The target was the cell division protein Fic from Xenorhabdus.

Target sequence: MSVEMSVQMSEENSQPLNATSQKILSLIANQPSITISQLADDLSVNPRTIERNIKVLQENGLLIQVGAKKGGYWRIR

Starting antibody Fv, numbered sequentially along each chain: VH: QVQLVQSGAEVKKPGASVKVSCKAFGYTFTDSEIHWVRQAPGQGLEWVGWIVPDSGKTRYAQKFQGRVTMTRDTSISTAYMELSRLRSDDTAVYYCARAGGPDKPGSYSWGQGTMVTVSS VL: DIQMTQSPSSVSASVGDRVTIACQASQYINNFLNWYQQRPGKAPQLLIYAASKLKSGVPSRFSGSGSGTDFTLTINSLQPEDFATYYCQQDLTTKWTFGGGTKLEIK

Structure prediction before any mutation:
């Protein structure tokens, strides 16, 4: 499944997800190694907002962290 | 009702600086970033940068880095854009604009624009 | 940066015609795509957000479609007041980028 299709299908299955979570998934699809700091900068929000949304995405099985916090990457399920 | 009201037109000589103001009404000024976008006569829209009024954090388009400074005064709900070392190709209408945070898509407001003319 | 390529740069059409305007993003932007109308001497006005959602008060003859990288604005049954320049804009990131614009001239 292509990255574009994966993100599109995830968005359809999680229509209740807020726009912040949808933007996080889209940015990760473009750059899997993107950091929480970069996400916060790209979206002009506090890093804690990014962390909360990522935690929800992980709890819903939509996102996993692969490797260490520094030097790792995200995988969209 | 959200409204962004900008300062009046400016005429400047090359090498000067200009400071444009953008006063916000009808929402909590610190809730969202203020963007600056310019449009040269007969040309398209060009993003200049943004400021987050709460923290004062800024981001500038690479083209303007080193010449633009964005500030704000939260006590009067006003954002400012200062552009220095003006050139004739800086002649444009400068807009301030606001998007309602990531969870309020479609909540866009634009100021009326400020014409800055740079001529000898 | 996310580059937005808009076509055509201009179009001339008659009242009652159907017009389409295309916008392509240089990378995946999901549905984070806005369309603006700019009348001469005025600030841009939001028409469509999230690729396909009409802003309140916008006539239903305007519609948007697309997702990912390819987007379309359609104006059905063109009216005299639709003479304007139209811009697409990505807001996936707060570093906004705009298409080059499409000037619509009414014959």
């Amino acid at each position: 499944m292509s990255v574009e299709m994966s993100v599109q299908m995830s968005e359809e299955n999680s229509q209740p997800l807020n726009a912040t979570s949808q933007k996080i998934l889209s940015l990760i699809a473009n750059q899997p190694s993107i950091t929480i700091s970069q996400l916060a900068d790209d979206l002009s929000v506090n890093p804690r907002t990014i962390e909360r949304n990522i935690k929800v995405l992980q709890e819903n099985g939509l996102l996993i962290q692969v490797g260490a916090k520094k030097g790792g990457y995200w995988r969209i399920r | 009702q959200v409204q962004l009201v900008q300062s009046g037109a400016e005429v400047k000589k090359p090498g000067a600086s200009v400071k444009v103001s953008c006063k916000a009404f009808g929402y909590t000024f610190t809730d969202s970033e203020i963007h600056w976008v310019r449009q040269a006569p007969g040309q398209g829209l060009e993003w200049v940068g943004w400021i987050v009024p709460d923290s004062g954090k800024t981001r500038y388009a690479q083209k303007f880095q080193g010449r633009v400074t964005m500030t704000r005064d939260t006590s009067i709900s006003t954002a400012y854009m200062e552009l220095s070392r003006l050139r004739s190709d800086d002649t444009a209408v400068y807009y301030c604009a606001r998007a309602g945070g990531p969870d309020k898509p479609g909540s866009y407001s634009w100021g009326q624009g400020t014409m800055v003319t740079v001529s000898s | 940066d996310i580059q937005m390529t808009q076509s055509p740069s201009s179009v001339s059409a008659s009242v009652g015609d159907r017009v389409t305007i295309a916008c392509q993003a240089s990378q995946y932007i999901n549905n984070f795509l806005n369309w603006y109308q700019q009348r001469p001497g005025k600030a841009p006005q939001l028409l469509i957000y999230a690729a396909s959602k009409l802003k309140s008060g916008v006539p239903s003859r305007f519609s948007g479609s697309g997702s990912g990288t390819d987007f379309t604005l359609t104006i059905n049954s063109l009216q005299p007041e639709d003479f304007a320049t139209y811009y697409c804009q990505q807001d996936l990131t707060t570093k906004w980028t705009f298409g080059g614009g499409t000037k619509l001239e009414i014959k």

Nothing was tested at the bench, and all structures and effects on binding were computational predictions.

## Trial 1: Heavy-chain 33 and light-chain 32

Asparagine was put in place of heavy-chain Glu33, which only grazed target Ser44, and leucine in place of light-chain Phe32, which rested against target Gln22 and Lys23. With these mutations, the antibody ended up binding worse in the prediction, and the starting design remained the baseline. The variant could not be placed reliably on the target, and the pairing left each mutation's share unclear.

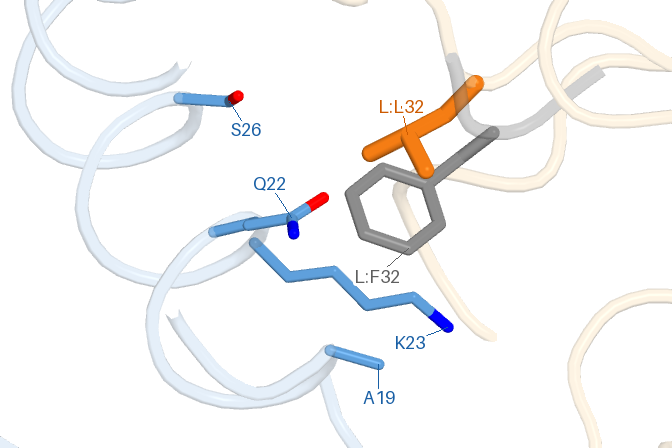
Leucine (orange) in place of light-chain Phe32 (gray), with target Ala19, Gln22, Lys23 and Ser26 in blue. Dashes in these pictures mark polar contacts in a single prediction; a bond that most other predictions lack is treated as absent in the text.

## Trial 2: Heavy-chain 57 and light-chain 31

Leucine stood in place of heavy-chain Lys57 and glutamate in place of light-chain Asn31. Neither original residue touched the target consistently. After these mutations, the antibody was predicted to hold the target more loosely than the baseline did. No dependable model of the complex emerged, and the earlier contacts did not explain the loss.

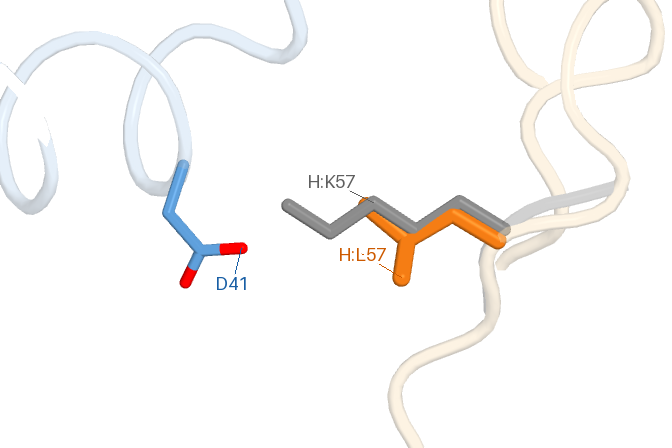
Leucine in place of heavy-chain Lys57, overlaid on the baseline pose, with target Asp41.

## Trial 3: Light-chain 92

Phenylalanine was put in place of light-chain Leu92, which lay against Lys23, Ser26 and Leu27 on a target helix. Predicted binding strength for this variant seemed far lower than for the baseline. Its position on the target was uncertain, but a larger, rigid ring plausibly fitted poorly where the branched leucine had sat.

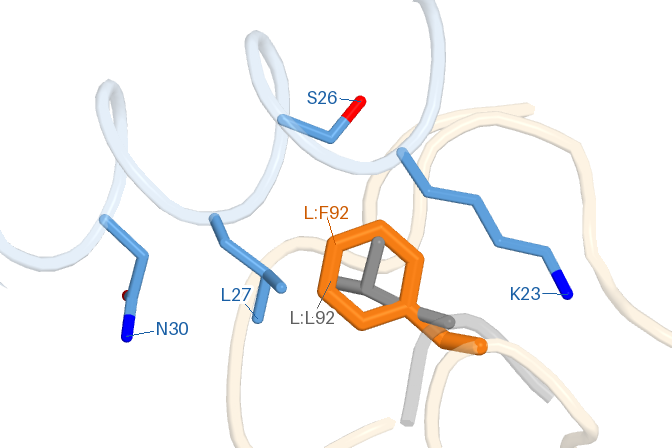
Phenylalanine in place of light-chain Leu92, with target Lys23, Ser26, Leu27 and Asn30.

## Trial 4: Light-chain 32 and 94

Leucine went in place of both light-chain Phe32 and light-chain Thr94. The phenylalanine had touched target Gln22 and Lys23, while the threonine had made two hydrogen bonds to the backbone of target Asp42 and leaned on target Leu43 and Ser44. As for this pair, the antibody ended up with far worse computed binding. No reliable structure resulted, although leucine lacks threonine's hydroxyl and may have crowded a close approach between the two backbones.

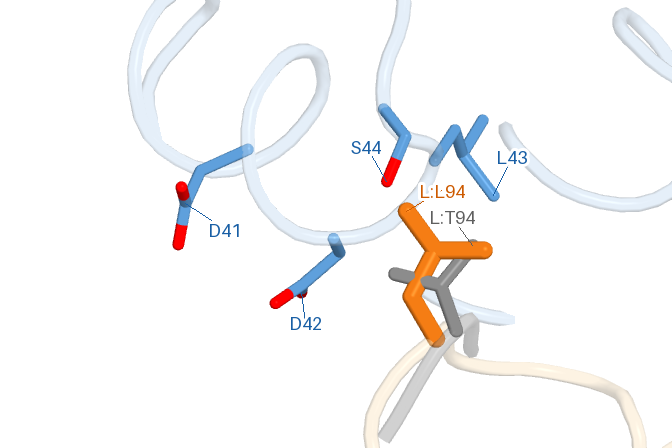
Leucine in place of light-chain Thr94, overlaid on the baseline pose, with target Asp41, Asp42, Leu43 and Ser44.

## Trial 5: Light-chain 30 and 32

Aspartate in place of light-chain Asn30, a hydrogen-bond partner of target Ser26, accompanied leucine in place of light-chain Phe32, the ring against target Gln22 and Lys23. After both mutations, the modelled hold on the target was far looser than the baseline's. The new contacts could not be assigned. Aspartate exchanges a hydrogen-bond donor for a negative charge, which may have suited this site poorly.

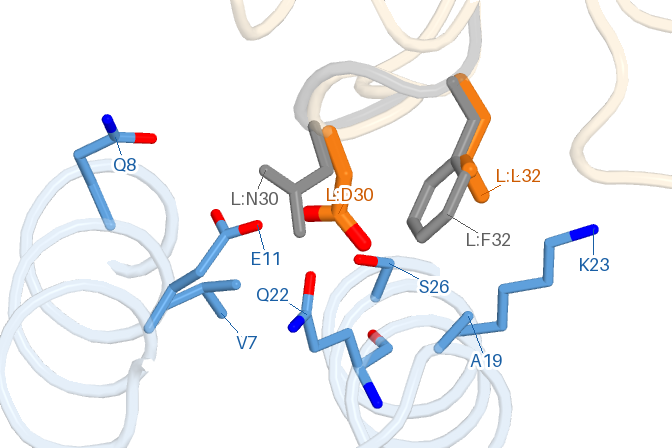
Aspartate and leucine in place of light-chain Asn30 and Phe32, overlaid on the baseline pose, with target residues including Glu11, Gln22, Lys23 and Ser26.

## Trial 6: Light-chain 32

Leucine in place of light-chain Phe32 was tried alone, removing the ring that met target Gln22 and Lys23. Computed binding strength seemed lower than for the baseline. The bound arrangement was unresolved, but a flat ring probably covered those long side chains better than leucine could. This mutation could have accounted for the loss in trial 1, whereas the larger losses in trials 4 and 5 suggested added harm from light-chain Leu94 and Asp30.

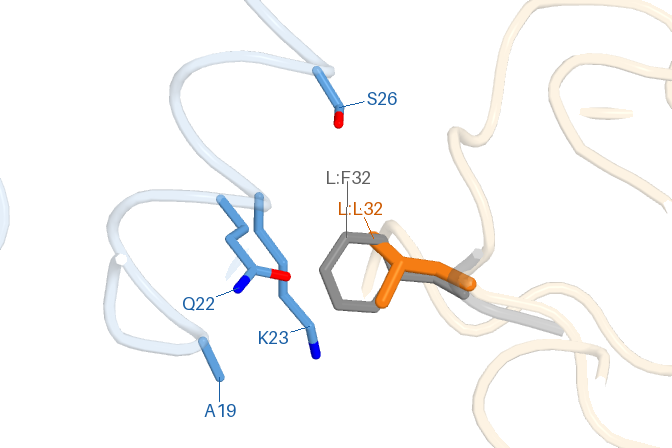
Leucine in place of light-chain Phe32, with target Ala19, Gln22, Lys23 and Ser26.

## Trial 7: Light-chain 93

Lysine was put in place of light-chain Thr93, which rested on target Asp42. With this mutation, the antibody ended up binding far better in the prediction. The lysine kept that contact, formed a salt bridge with Asp42 and reached target Leu27. Its long hydrocarbon stem and positive tip apparently suited neighbouring nonpolar and acidic residues. The variant became the baseline.

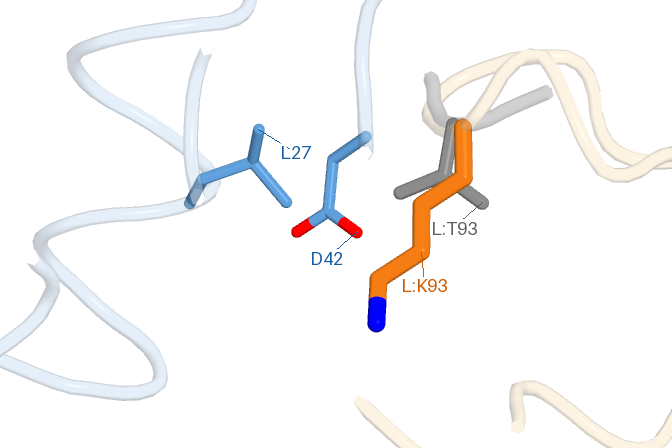
Lysine in place of light-chain Thr93, with target Leu27 and Asp42.

## Trial 8: Heavy-chain 52

Arginine went in place of heavy-chain Val52, which scarcely reached target Ser44. After this mutation, the antibody was expected to hold the target more tightly than the baseline did. Arginine donated a hydrogen bond to the backbone of Ser44 in a target loop, something valine's short, nonpolar side chain could not do. That seemed to outweigh the loss of a salt bridge that heavy-chain Lys57 had made to target Asp41 in the baseline. The mutation was carried forward.

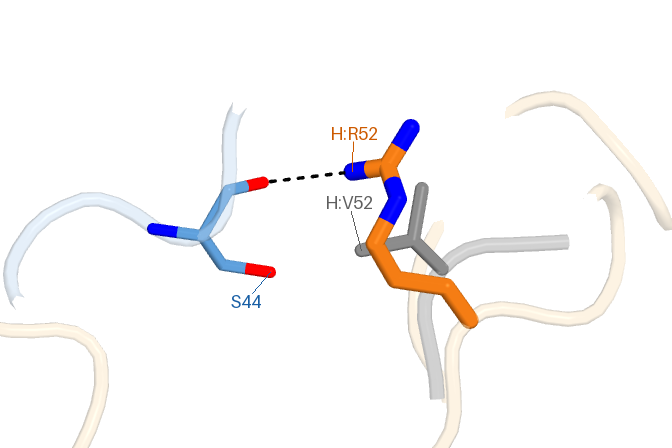
Arginine in place of heavy-chain Val52, with target Ser44.

## Trial 9: Heavy-chain 33 and light-chain 95

Asparagine in place of heavy-chain Glu33, which brushed target Ser44, was combined with arginine in place of light-chain Lys95, which had no persistent contact. Predicted binding strength seemed higher than for the baseline, and both mutations were kept.

Heavy-chain Asn33 formed a hydrogen bond to target Ser44, while light-chain Arg95 still had no regular partner on the target. Elsewhere, heavy-chain Arg52 settled against target Val45, and light-chain Lys93 lost its salt bridge to target Asp42. The shorter, neutral amide may have matched the serine better, but neither mutation was tested alone.

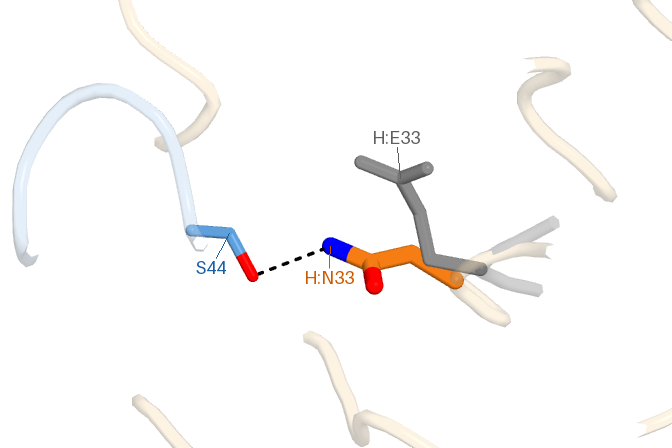
Asparagine in place of heavy-chain Glu33, with target Ser44.

## Trial 10: Heavy-chain 102

Histidine was put in place of heavy-chain Pro102, which sat against target Thr20. As for this mutation, the antibody ended up binding about as well as before in the model, and the baseline stood. Histidine touched target Lys23 and Leu43, hydrogen-bonding to the former and to the backbone of the latter. However, the Thr20 contact disappeared, as did the bond from heavy-chain Arg52 to the backbone of target Ser44, so gains and losses may have cancelled.

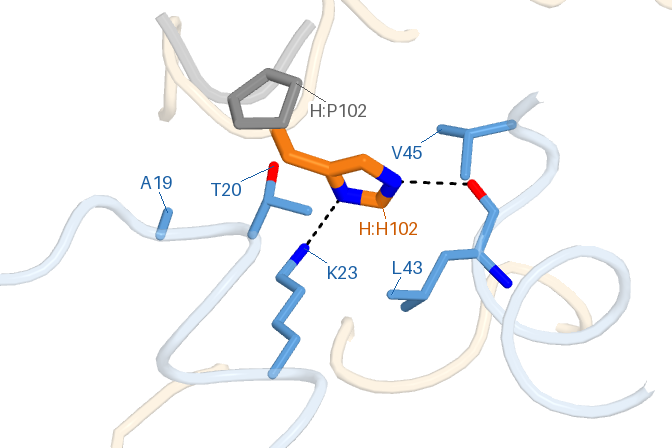
Histidine in place of heavy-chain Pro102, with target residues including Thr20, Lys23 and Leu43.

## Trial 11: Heavy-chain 52 and light-chain 28

Leucine stood in place of heavy-chain Arg52 and threonine in place of light-chain Tyr28. The arginine had lain against target Ser44 and Val45 and bonded to the serine's backbone. The tyrosine had touched target Val3 and Ser26 and made a backbone hydrogen bond to target Asn30. After these mutations, the predicted grip was far looser than the baseline's. Leucine retained only the packing against Ser44, and threonine made no lasting contact, so losses at both sites probably contributed.

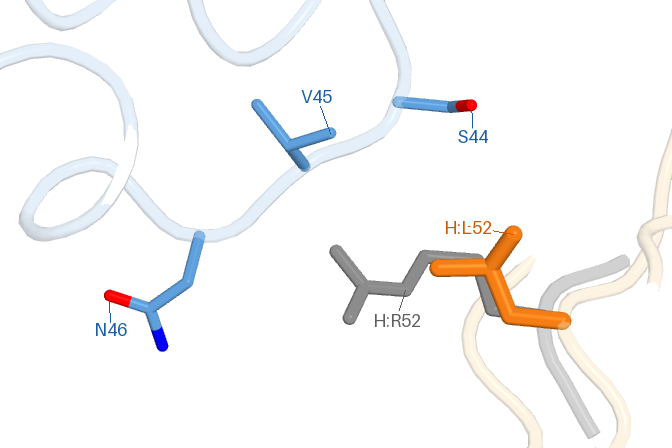
Leucine in place of heavy-chain Arg52, with target Ser44, Val45 and Asn46.

## Trial 12: Heavy-chain 52 and light-chain 28 again

Asparagine went in place of heavy-chain Arg52, the partner of target Ser44 and Val45, and arginine in place of light-chain Tyr28, the partner of target Val3, Ser26 and Asn30. Modelled binding strength seemed lower than for the baseline. Asparagine hardly reached Ser44. The new arginine kept the backbone bond to target Asn30 and formed a salt bridge with target Glu4, but lacked the tyrosine's packing. The added charge pair apparently fell short of replacing what the two sites had lost.

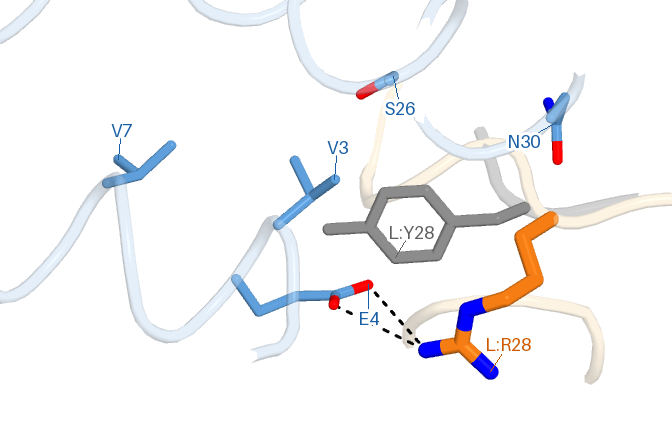
Arginine in place of light-chain Tyr28, with target residues including Val3, Glu4, Ser26 and Asn30.

## Trial 13: Heavy-chain 33 and light-chain 28

Histidine was put in place of heavy-chain Asn33, which hydrogen-bonded to target Ser44, and asparagine in place of light-chain Tyr28, which met target Val3, Ser26 and Asn30. With this pair, the antibody ended up with far worse predicted binding. Histidine preserved the bond to Ser44 and pressed against it, and light-chain Lys93 regained its salt bridge to target Asp42. Light-chain Asn28, however, had no stable contact. Removal of the tyrosine was thus the likelier cause, although it was not isolated.

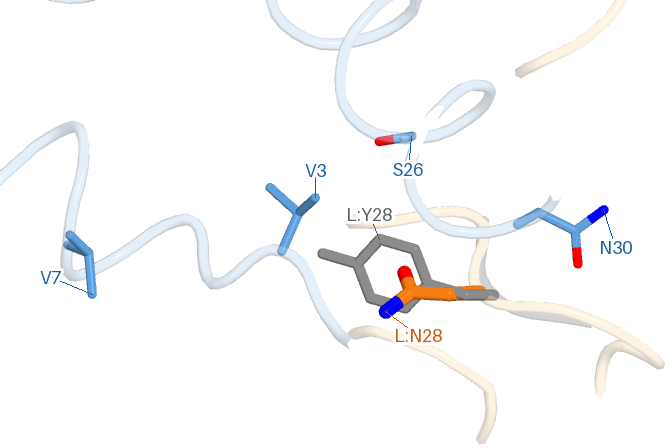
Asparagine in place of light-chain Tyr28, with target Val3, Val7, Ser26 and Asn30.

## Trial 14: Heavy-chain 59 and light-chain 92

Glutamine stood in place of heavy-chain Arg59, which lay against target Asp41 in a salt bridge, and glycine in place of light-chain Leu92, which covered target Lys23, Ser26 and Leu27. After these mutations, the antibody was computed to hold on far more loosely than the baseline did. No trustworthy complex was obtained. Losing the charge pair, the nonpolar side chain or both could have been responsible.

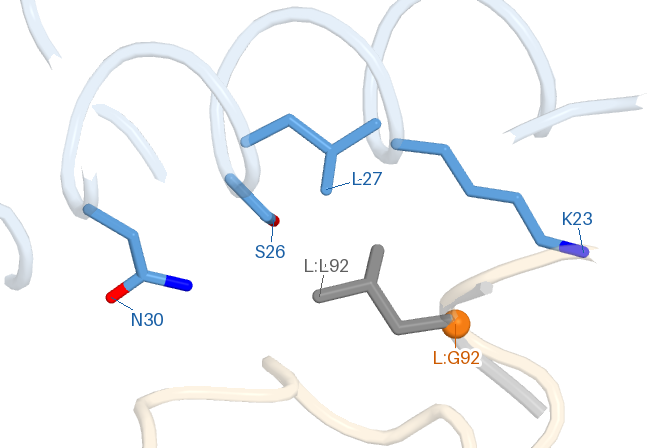
Glycine in place of light-chain Leu92, overlaid on the baseline pose, with target Lys23, Ser26, Leu27 and Asn30.

## Trial 15: Light-chain 92 again

Threonine alone went in place of light-chain Leu92, opposite target Lys23, Ser26 and Leu27. Expected binding strength seemed far lower than for the baseline, and the variant's placement was uncertain. Since both the smaller, polar threonine and the larger phenylalanine had fared badly, this patch of helix appeared to favor leucine's shape as well as its nonpolar character.

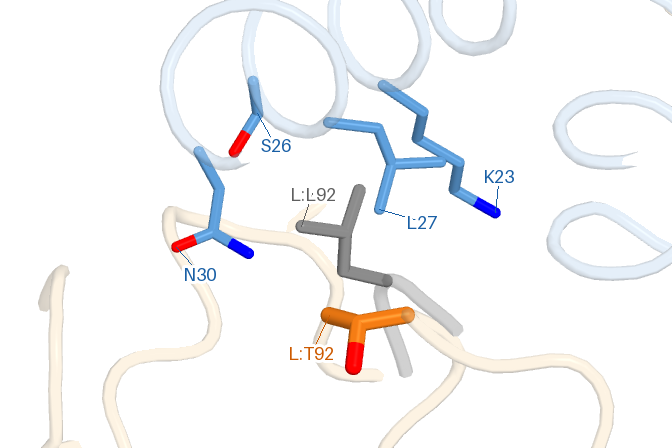
Threonine in place of light-chain Leu92, with target Lys23, Ser26, Leu27 and Asn30.

## Trial 16: Light-chain 30 and 32 again

Proline was put in place of light-chain Asn30, which hydrogen-bonded to target Ser26, and valine in place of light-chain Phe32, which spanned target Gln22 and Lys23. As for this combination, the antibody ended up binding far worse in the model. Proline touched Ser26 without a hydrogen bond, and valine reached only Lys23. Either loss may have mattered, as may proline's constraint on the loop.

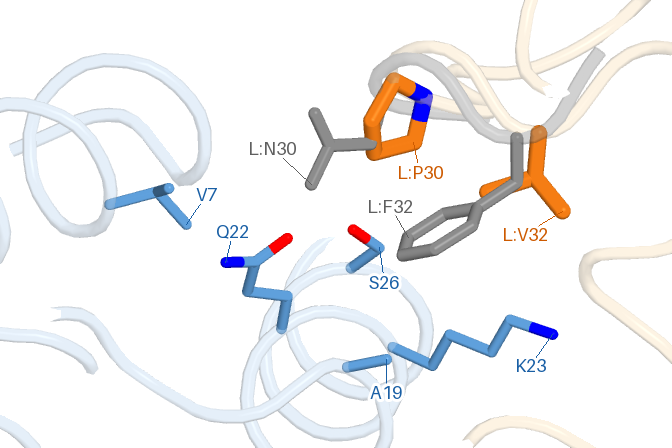
Proline and valine in place of light-chain Asn30 and Phe32, with target residues including Gln22, Lys23 and Ser26.

## The best design and the target's preferences

The variant from trial 9 ranked best and was predicted to bind far better than the starting design. It carried asparagine in place of heavy-chain Glu33, arginine in place of heavy-chain Val52, lysine in place of light-chain Thr93 and arginine in place of light-chain Lys95. Its interface was modelled with confidence.

Final sequence: VH: QVQLVQSGAEVKKPGASVKVSCKAFGYTFTDSNIHWVRQAPGQGLEWVGWIRPDSGKTRYAQKFQGRVTMTRDTSISTAYMELSRLRSDDTAVYYCARAGGPDKPGSYSWGQGTMVTVSS VL: DIQMTQSPSSVSASVGDRVTIACQASQYINNFLNWYQQRPGKAPQLLIYAASKLKSGVPSRFSGSGSGTDFTLTINSLQPEDFATYYCQQDLKTRWTFGGGTKLEIK

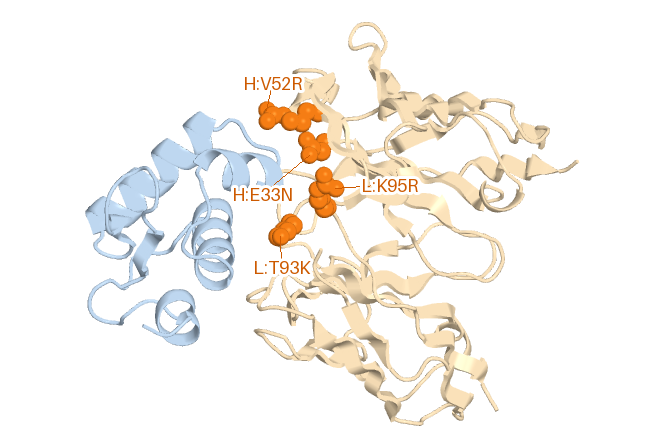
The whole final complex, with the target pale blue, the antibody pale orange and the side chains that differ from the start as orange spheres.

Along the target helix from Gln22 to Asn30, the predictions favored close packing by the light chain: leucine at 92, aromatic rings at 32 and probably 28, and a neutral amide at 30 to bond with target Ser26. The evidence was firmest at 92 and 32, where single mutations were tried.

From target Asp41 to Val45, they favored polar side chains of suitable reach. Light-chain Lys93, spanning target Leu27 and Asp42, gave the largest predicted gain, although its salt bridge was absent from the final model. Light-chain Thr94 bonded to the backbone of target Asp42, heavy-chain Arg59 paired with target Asp41, and heavy-chain Asn33, Trp50 and Arg52 gathered around target Ser44.

The predictions disfavored phenylalanine or threonine at light-chain 92 and a smaller aliphatic residue at light-chain 32. Variants that replaced light-chain Tyr28, Asn30 or Thr94, or heavy-chain Arg52 or Arg59, also fared poorly, though always alongside a second mutation. Extra contacts at heavy-chain 102, which came at the expense of existing ones, brought no predicted benefit.